The target is HypA from Actinomycetota, a maturation factor that helps deliver nickel to hydrogenases. The binding site lies along a strand near its C terminus, together with a neighbouring helix and the tail that follows the strand.

Target sequence: MHELSIAQSMVDAVLEQTATDRVVAVHLELGKLSGVEVDSIRFCFDVVTRGTRLEGARLSIEQPAGQGRCRRCGTRFPVTSLLSECSCGSLDVELSSGDQVRIRHVEVKRDVRDLRV

Starting minibinder, 65 residues: MLTPEEYAKAKDVTDEDGNTYKAVDKKDENGNDYTVFVRETPKKIYVLLYYPDEDYPRLIIYLPQ

The binder's fifth strand pairs with target Arg104, Val106 and Val108 through backbone hydrogen bonds, while the face of its sheet covers target Val112 and Leu115 in the tail. Every structure and outcome here comes from computation, and none has been measured. Each candidate is made from the running best, initially the starting design, and all mutations are in the binder.

## Candidate 1

Glu16Arg/Tyr62Phe comes out far behind in the prediction. Binder Glu16, in a loop, originally grazes target Arg113, and Tyr62 rests on target His105. The variant has no reliable bound model, so charge repulsion with the target's Arg113 is only a possibility, and neither mutation can be singled out.

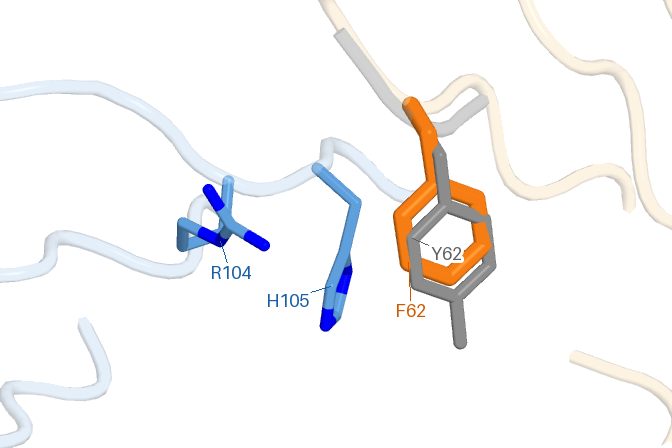
Tyr62Phe beside target Arg104 and His105, with the old side chain gray, the new one orange and target residues blue. These views use one predicted model apiece and draw its polar contacts as dashes; only those that persist from model to model count as bonds in the text.

## Candidate 2

Tyr46His, in the fourth strand, falls far behind in the prediction. The tyrosine only brushes target Arg110, yet with histidine the binder cannot be placed with confidence. So faint a contact does not explain the loss.

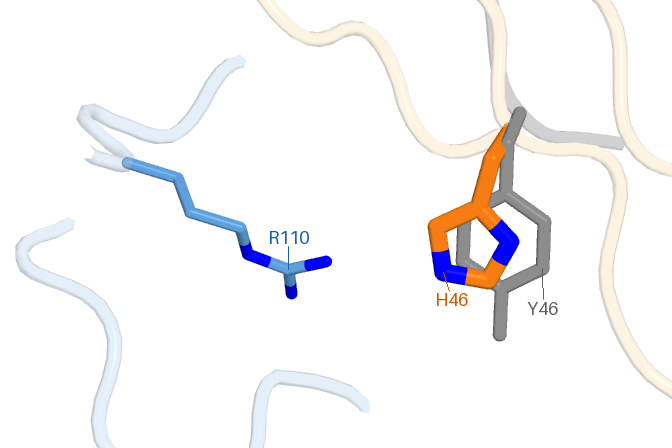
Tyr46His near target Arg110.

## Candidate 3

With Asp15Val/Leu63Ser, the design lands far behind, lacking a dependable predicted complex. Binder Asp15 scarcely meets the tail, whereas Leu63 lies against target Gln17 and Ile103. Serine probably offers too little nonpolar surface there, though its effect is not isolated.

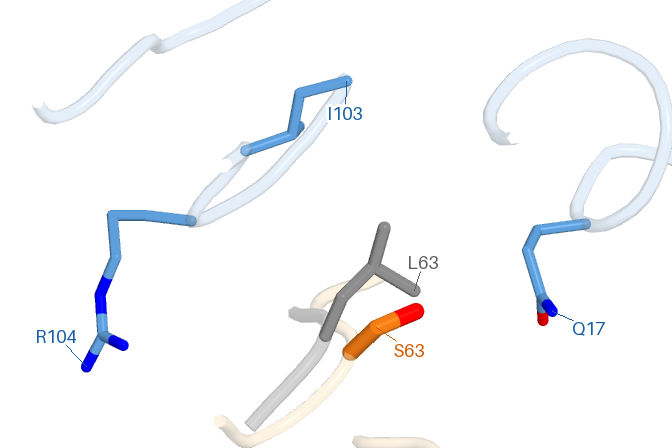
Leu63Ser laid onto the earlier design's pose, with target Gln17, Ile103 and Arg104.

## Candidate 4

Phe37Leu/Leu63Trp comes out about level in the prediction and is not kept. Binder position 37 still touches target Leu115. The tryptophan adds target Val14 and Val106 to the contacts at position 63 but loses the backbone hydrogen bond with target Arg104, so gains and losses may cancel.

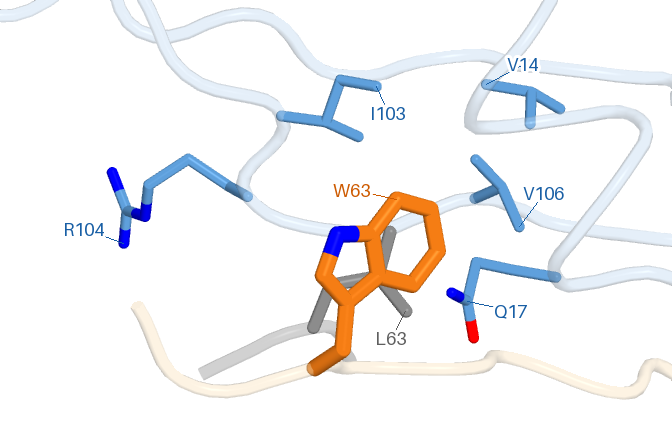
Leu63Trp among target Val14, Gln17, Ile103, Arg104 and Val106.

## Candidate 5

Lys44Ala puts the design far behind in the prediction. This fourth-strand lysine lies along target Gln17 and hydrogen-bonds to its backbone. Alanine's side chain cannot make that bond, and no convincing complex emerges, suggesting that the starting design depends on this hold on the helix.

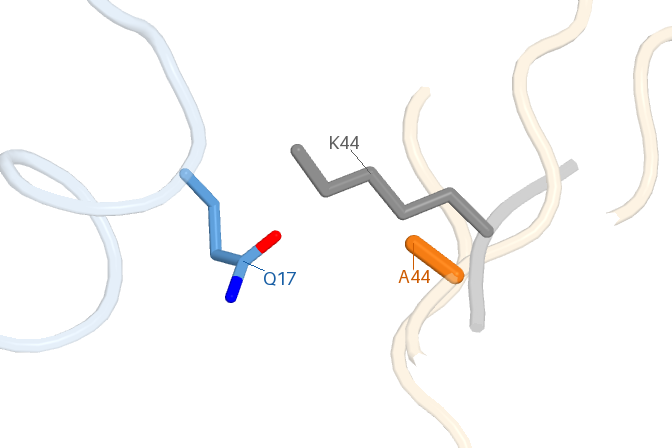
Lys44Ala next to target Gln17.

## Candidate 6

Leu59Val comes out ahead in the prediction and becomes the running best. Valine keeps the packing and backbone hydrogen bond with target Val108 while releasing target Arg110. Elsewhere, binder Tyr50 and Tyr51 gain contacts with target Arg116. Valine's preference for strands may steady the paired edge.

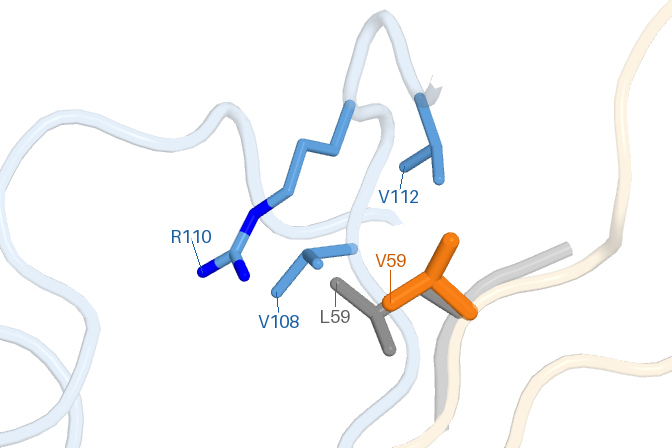
Leu59Val with target Val108, Arg110 and Val112.

## Candidate 7

Tyr50Phe/Glu54Gly roughly ties in the prediction, leaving the running best unchanged. Phenylalanine gives up the tyrosine's hydrogen bonds to the backbone of target Arg113 and Leu115 but still lies against the tail. Glycine removes a marginal loop contact with target Arg116. The hydroxyl appears dispensable when a ring remains.

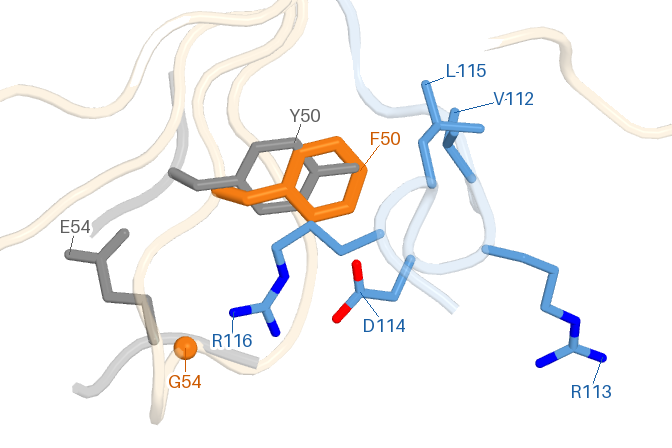
Tyr50Phe/Glu54Gly beside target Val112 through Arg116.

## Candidate 8

For Tyr50Trp the prediction is about even, and the mutation is set aside. The larger ring settles on target Val112, Arg113 and Arg116 without the tyrosine's hydrogen bonds. New contacts from binder Val13 and Asp15 to target Leu115 may compensate.

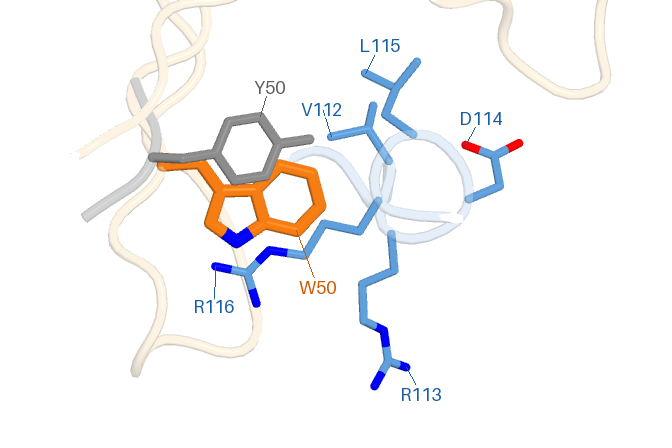
Tyr50Trp against target Val112 through Arg116.

## Candidate 9

Phe37Ser/Tyr62Leu finishes far behind in the prediction. Leucine preserves the contact with target His105, but serine in the third strand loses the phenylalanine's packing against target Leu115 and Arg116. Binder Tyr21 also leaves that leucine. Uncovering the tail is a plausible cause, though the mutations are not tested separately.

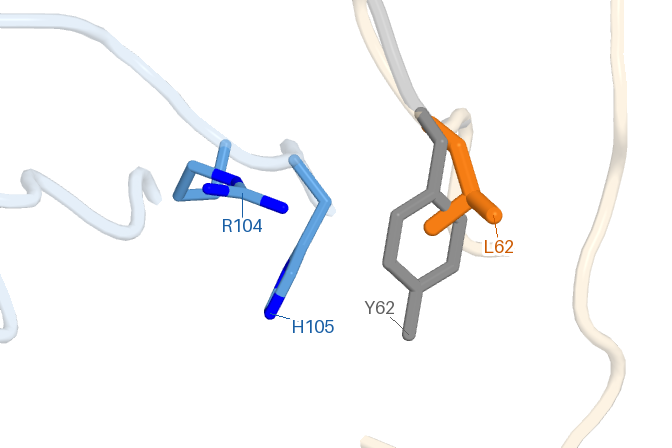
Tyr62Leu beside target Arg104 and His105.

## Candidate 10

Glu16Leu/Arg58Asp drops far behind in the prediction. In the running best, binder Glu16 forms a salt bridge with target Arg113, and binder Arg58 forms another with target Glu107. Leucine retains only packing, and aspartate makes no lasting contact. Losing these pairings probably outweighs relief from the nearby like charge of the target's own Arg58.

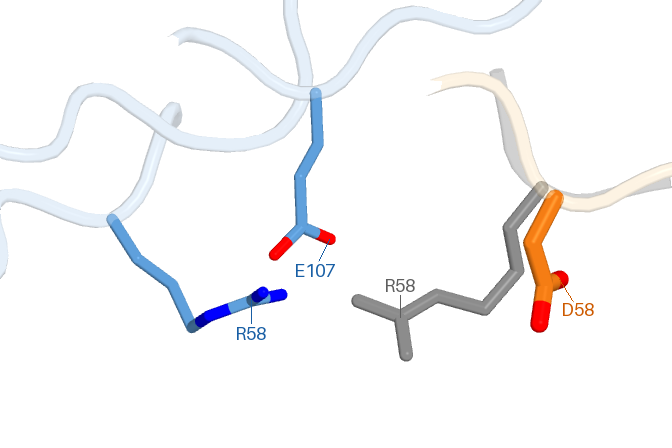
Binder Arg58Asp with target Arg58 and Glu107.

## Candidate 11

Thr41Glu/Lys44Ala/Tyr46His/Leu63Phe moves ahead in the prediction, and all four mutations carry forward. Where leucine meets target Gln17 and Ile103, phenylalanine also reaches target Val14 and Val106 and makes the backbone hydrogen bond with target Arg104. Binder His46 hydrogen-bonds to target Arg110, Ala44 still touches target Gln17, and position 41 stays off the interface.

Lys44Ala and Tyr46His each fare badly alone in the starting design, so context matters. Fuller packing between the target's helix and strand may make the lysine unnecessary, but no single mutation can take the credit.

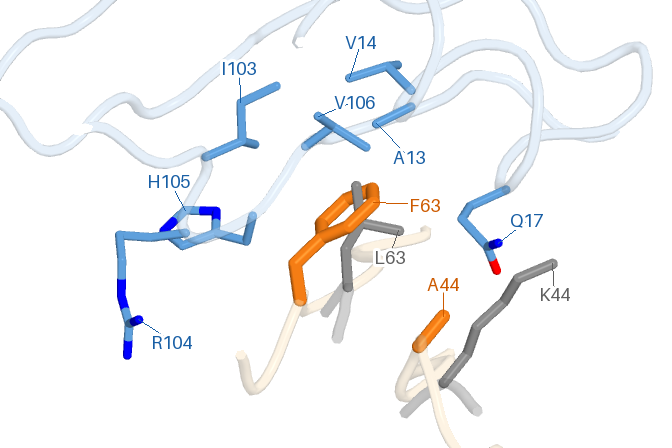
Leu63Phe and Lys44Ala near target Val14, Gln17, Ile103 and Val106.

## Candidate 12

Pro52Tyr comes out behind in the prediction. Either residue in this loop only skims target Arg116, so the contacts offer no explanation. Proline's rigidity may help shape the loop.

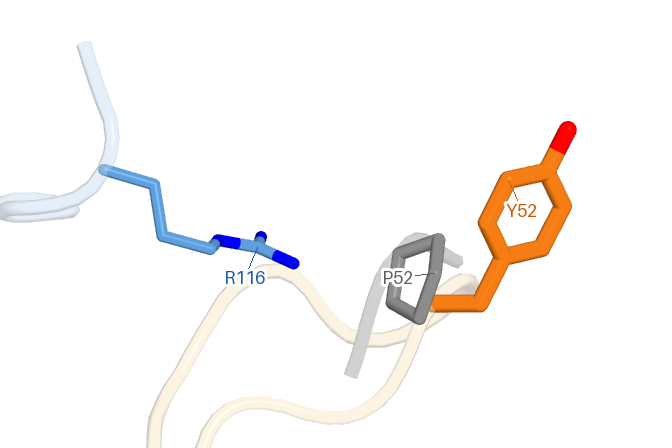
Pro52Tyr near target Arg116.

## Candidate 13

With Glu16Lys/Tyr50Trp, the design pulls ahead in the prediction and becomes the running best. Binder Glu16 has no steady contact by this stage, whereas Lys16 lies against target Asp114 and forms a backbone hydrogen bond to it. Tryptophan again trades the tyrosine's hydrogen bonds for packing on target Val112, Arg113 and Arg116, and binder Tyr21 gains a hydrogen bond to target Arg110. The earlier tie for Tyr50Trp alone suggests a role for the lysine, although the background has also changed.

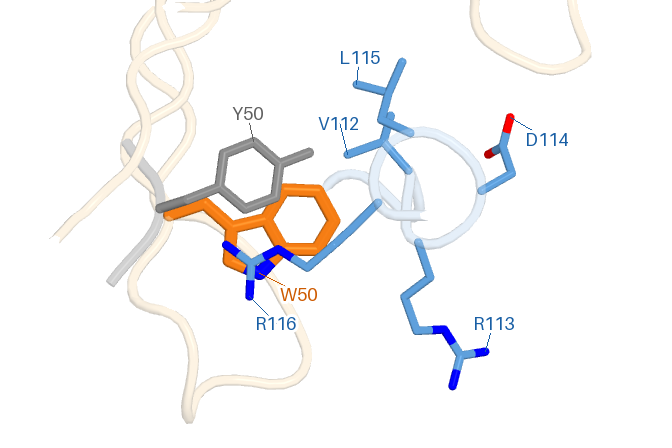
Tyr50Trp alongside target Val112 through Arg116.

## Candidate 14

Val59Tyr/Ile61Asn ends up far behind in the prediction. Both fifth-strand positions keep their backbone pairing, but asparagine loses the isoleucine's packing with target Thr18 and Val108. The tyrosine hydrogen-bonds to target Arg110, while binder Tyr21 and His46 lose their bonds to it. Either a polar residue in a nonpolar patch or the rearrangement around the arginine could be responsible.

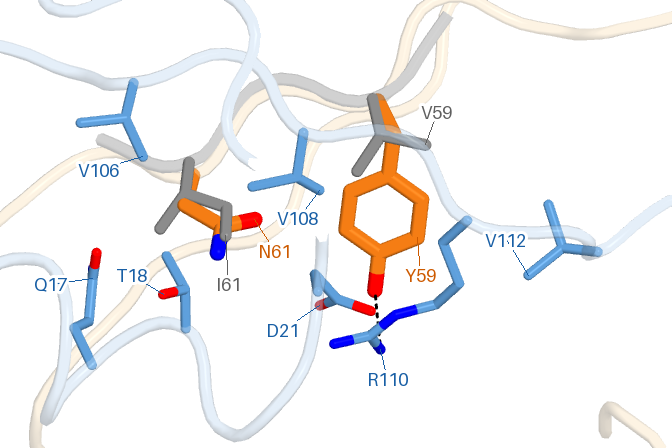
Val59Tyr/Ile61Asn with target Thr18, Val106, Val108 and Arg110.

## Candidate 15

Asp15Phe/Leu48Glu/Pro57Trp/Phe63Gln comes out far behind in the prediction. The binder shifts, and its positions 48 and 57 leave target Val112 for Arg113, which Phe15 also touches. Glutamine hydrogen-bonds to target Gln17 but abandons target Val14 and Val106. New salt bridges from binder Glu48 to target Arg110 and Arg113 apparently cannot replace the lost nonpolar packing.

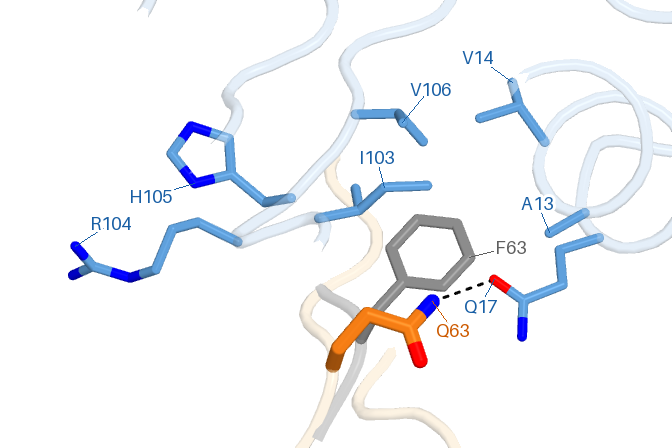
Phe63Gln among target Val14, Gln17, Ile103 and Val106.

## Candidate 16

Val59Ile/Ile60Ser leaves the design behind in the prediction. Isoleucine reproduces the valine's contacts, while serine barely reaches target His105, where binder Ile60 had packed. That loss is the likelier cause, though contacts with target Gln17, Val112 and Leu115 also thin out elsewhere.

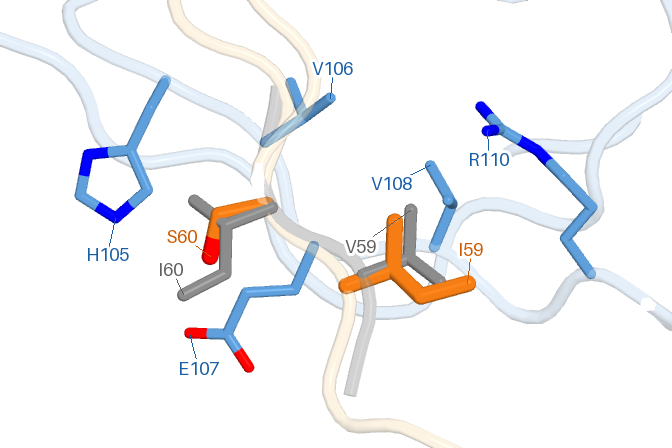
Val59Ile/Ile60Ser along target His105 through Val108, with Arg110.

## Candidate 17

Lys16Glu/Trp50Phe/Val59Ile/Phe63Leu falls behind in the prediction. Glutamate loses the contact with target Asp114, and leucine no longer reaches target Val14 or Val106. Binder Phe50 still covers part of the tail, and Ile59 keeps the valine's contacts. Positions 16 and 63 therefore look the more costly, though neither is isolated.

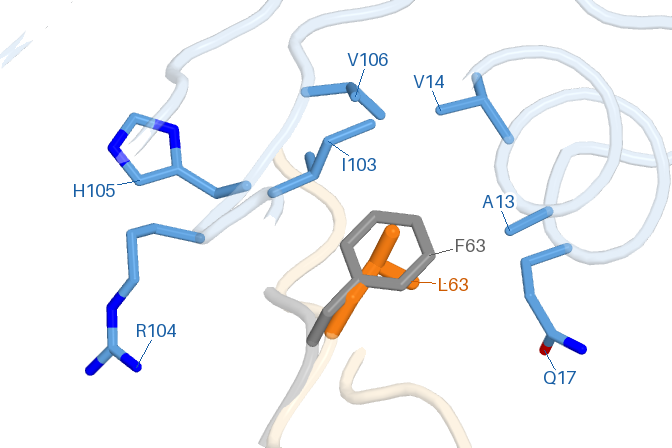
Phe63Leu facing target Val14, Gln17, Ile103 and Val106.

## Candidate 18

For Tyr21Trp, the prediction places the design behind the running best. This second-strand position still touches target Leu115 but loses its hydrogen bond to target Arg110, and binder Asp15 now sits near the like charge of target Asp114. Both changes may contribute.

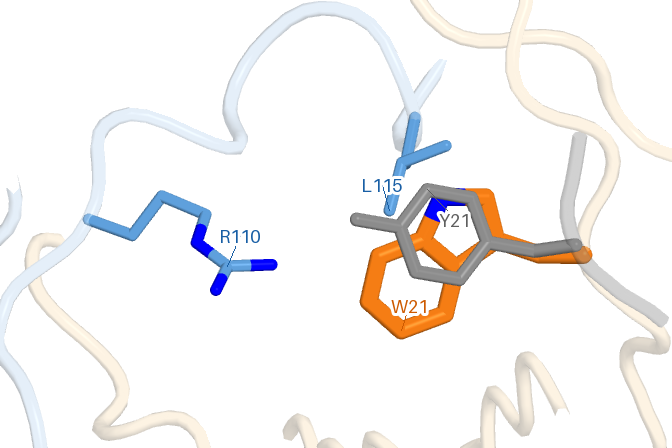
Tyr21Trp with target Arg110 and Leu115.

## The overall best

Candidate 13 is the best design and comes out far ahead of the start in the prediction. It carries Glu16Lys/Thr41Glu/Lys44Ala/Tyr46His/Tyr50Trp/Leu59Val/Leu63Phe, and its interface is modelled with confidence.

Final sequence: MLTPEEYAKAKDVTDKDGNTYKAVDKKDENGNDYTVFVREEPKAIHVLLWYPDEDYPRVIIYFPQ

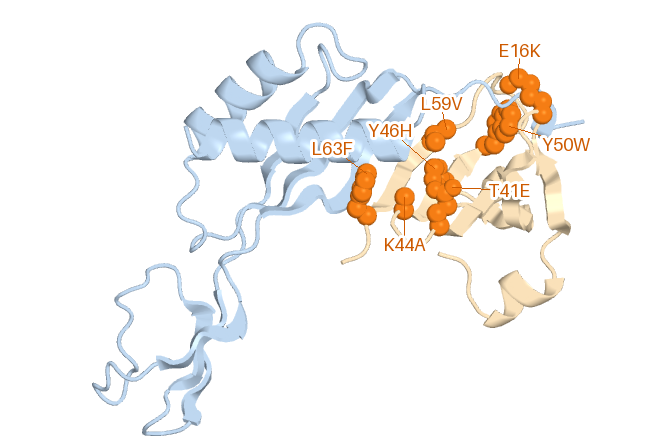
The final complex, with the target pale blue, the binder pale orange and side chains that differ from the start as orange spheres.

The predictions favor an edge strand in which binder positions 59, 61 and 63 pair with target Val108, Val106 and Arg104 and carry nonpolar side chains. Valine suits 59, isoleucine suits 61, and phenylalanine at 63 spans the target's helix and strand while keeping its backbone bond. On the opposite face, binder Ile60 and Tyr62 cover target His105, and binder Arg58 pairs with target Glu107.

At the tail, they favor an aromatic residue at binder position 50, Phe37 against target Leu115, and Leu48 and Pro57 against target Val112. Polar contacts border this patch, with binder Tyr21 and His46 meeting target Arg110 and binder Lys16 meeting target Asp114.

The predictions disfavor small or polar replacements at binder positions 37, 48, 60, 61 and 63, and an acid at 58, although that evidence comes from combined mutations. Single mutations argue for keeping binder Tyr21 and Pro52. Changes at binder positions 44 and 46 are best avoided in isolation, since they are tolerated only in a design that also packs more fully at 63.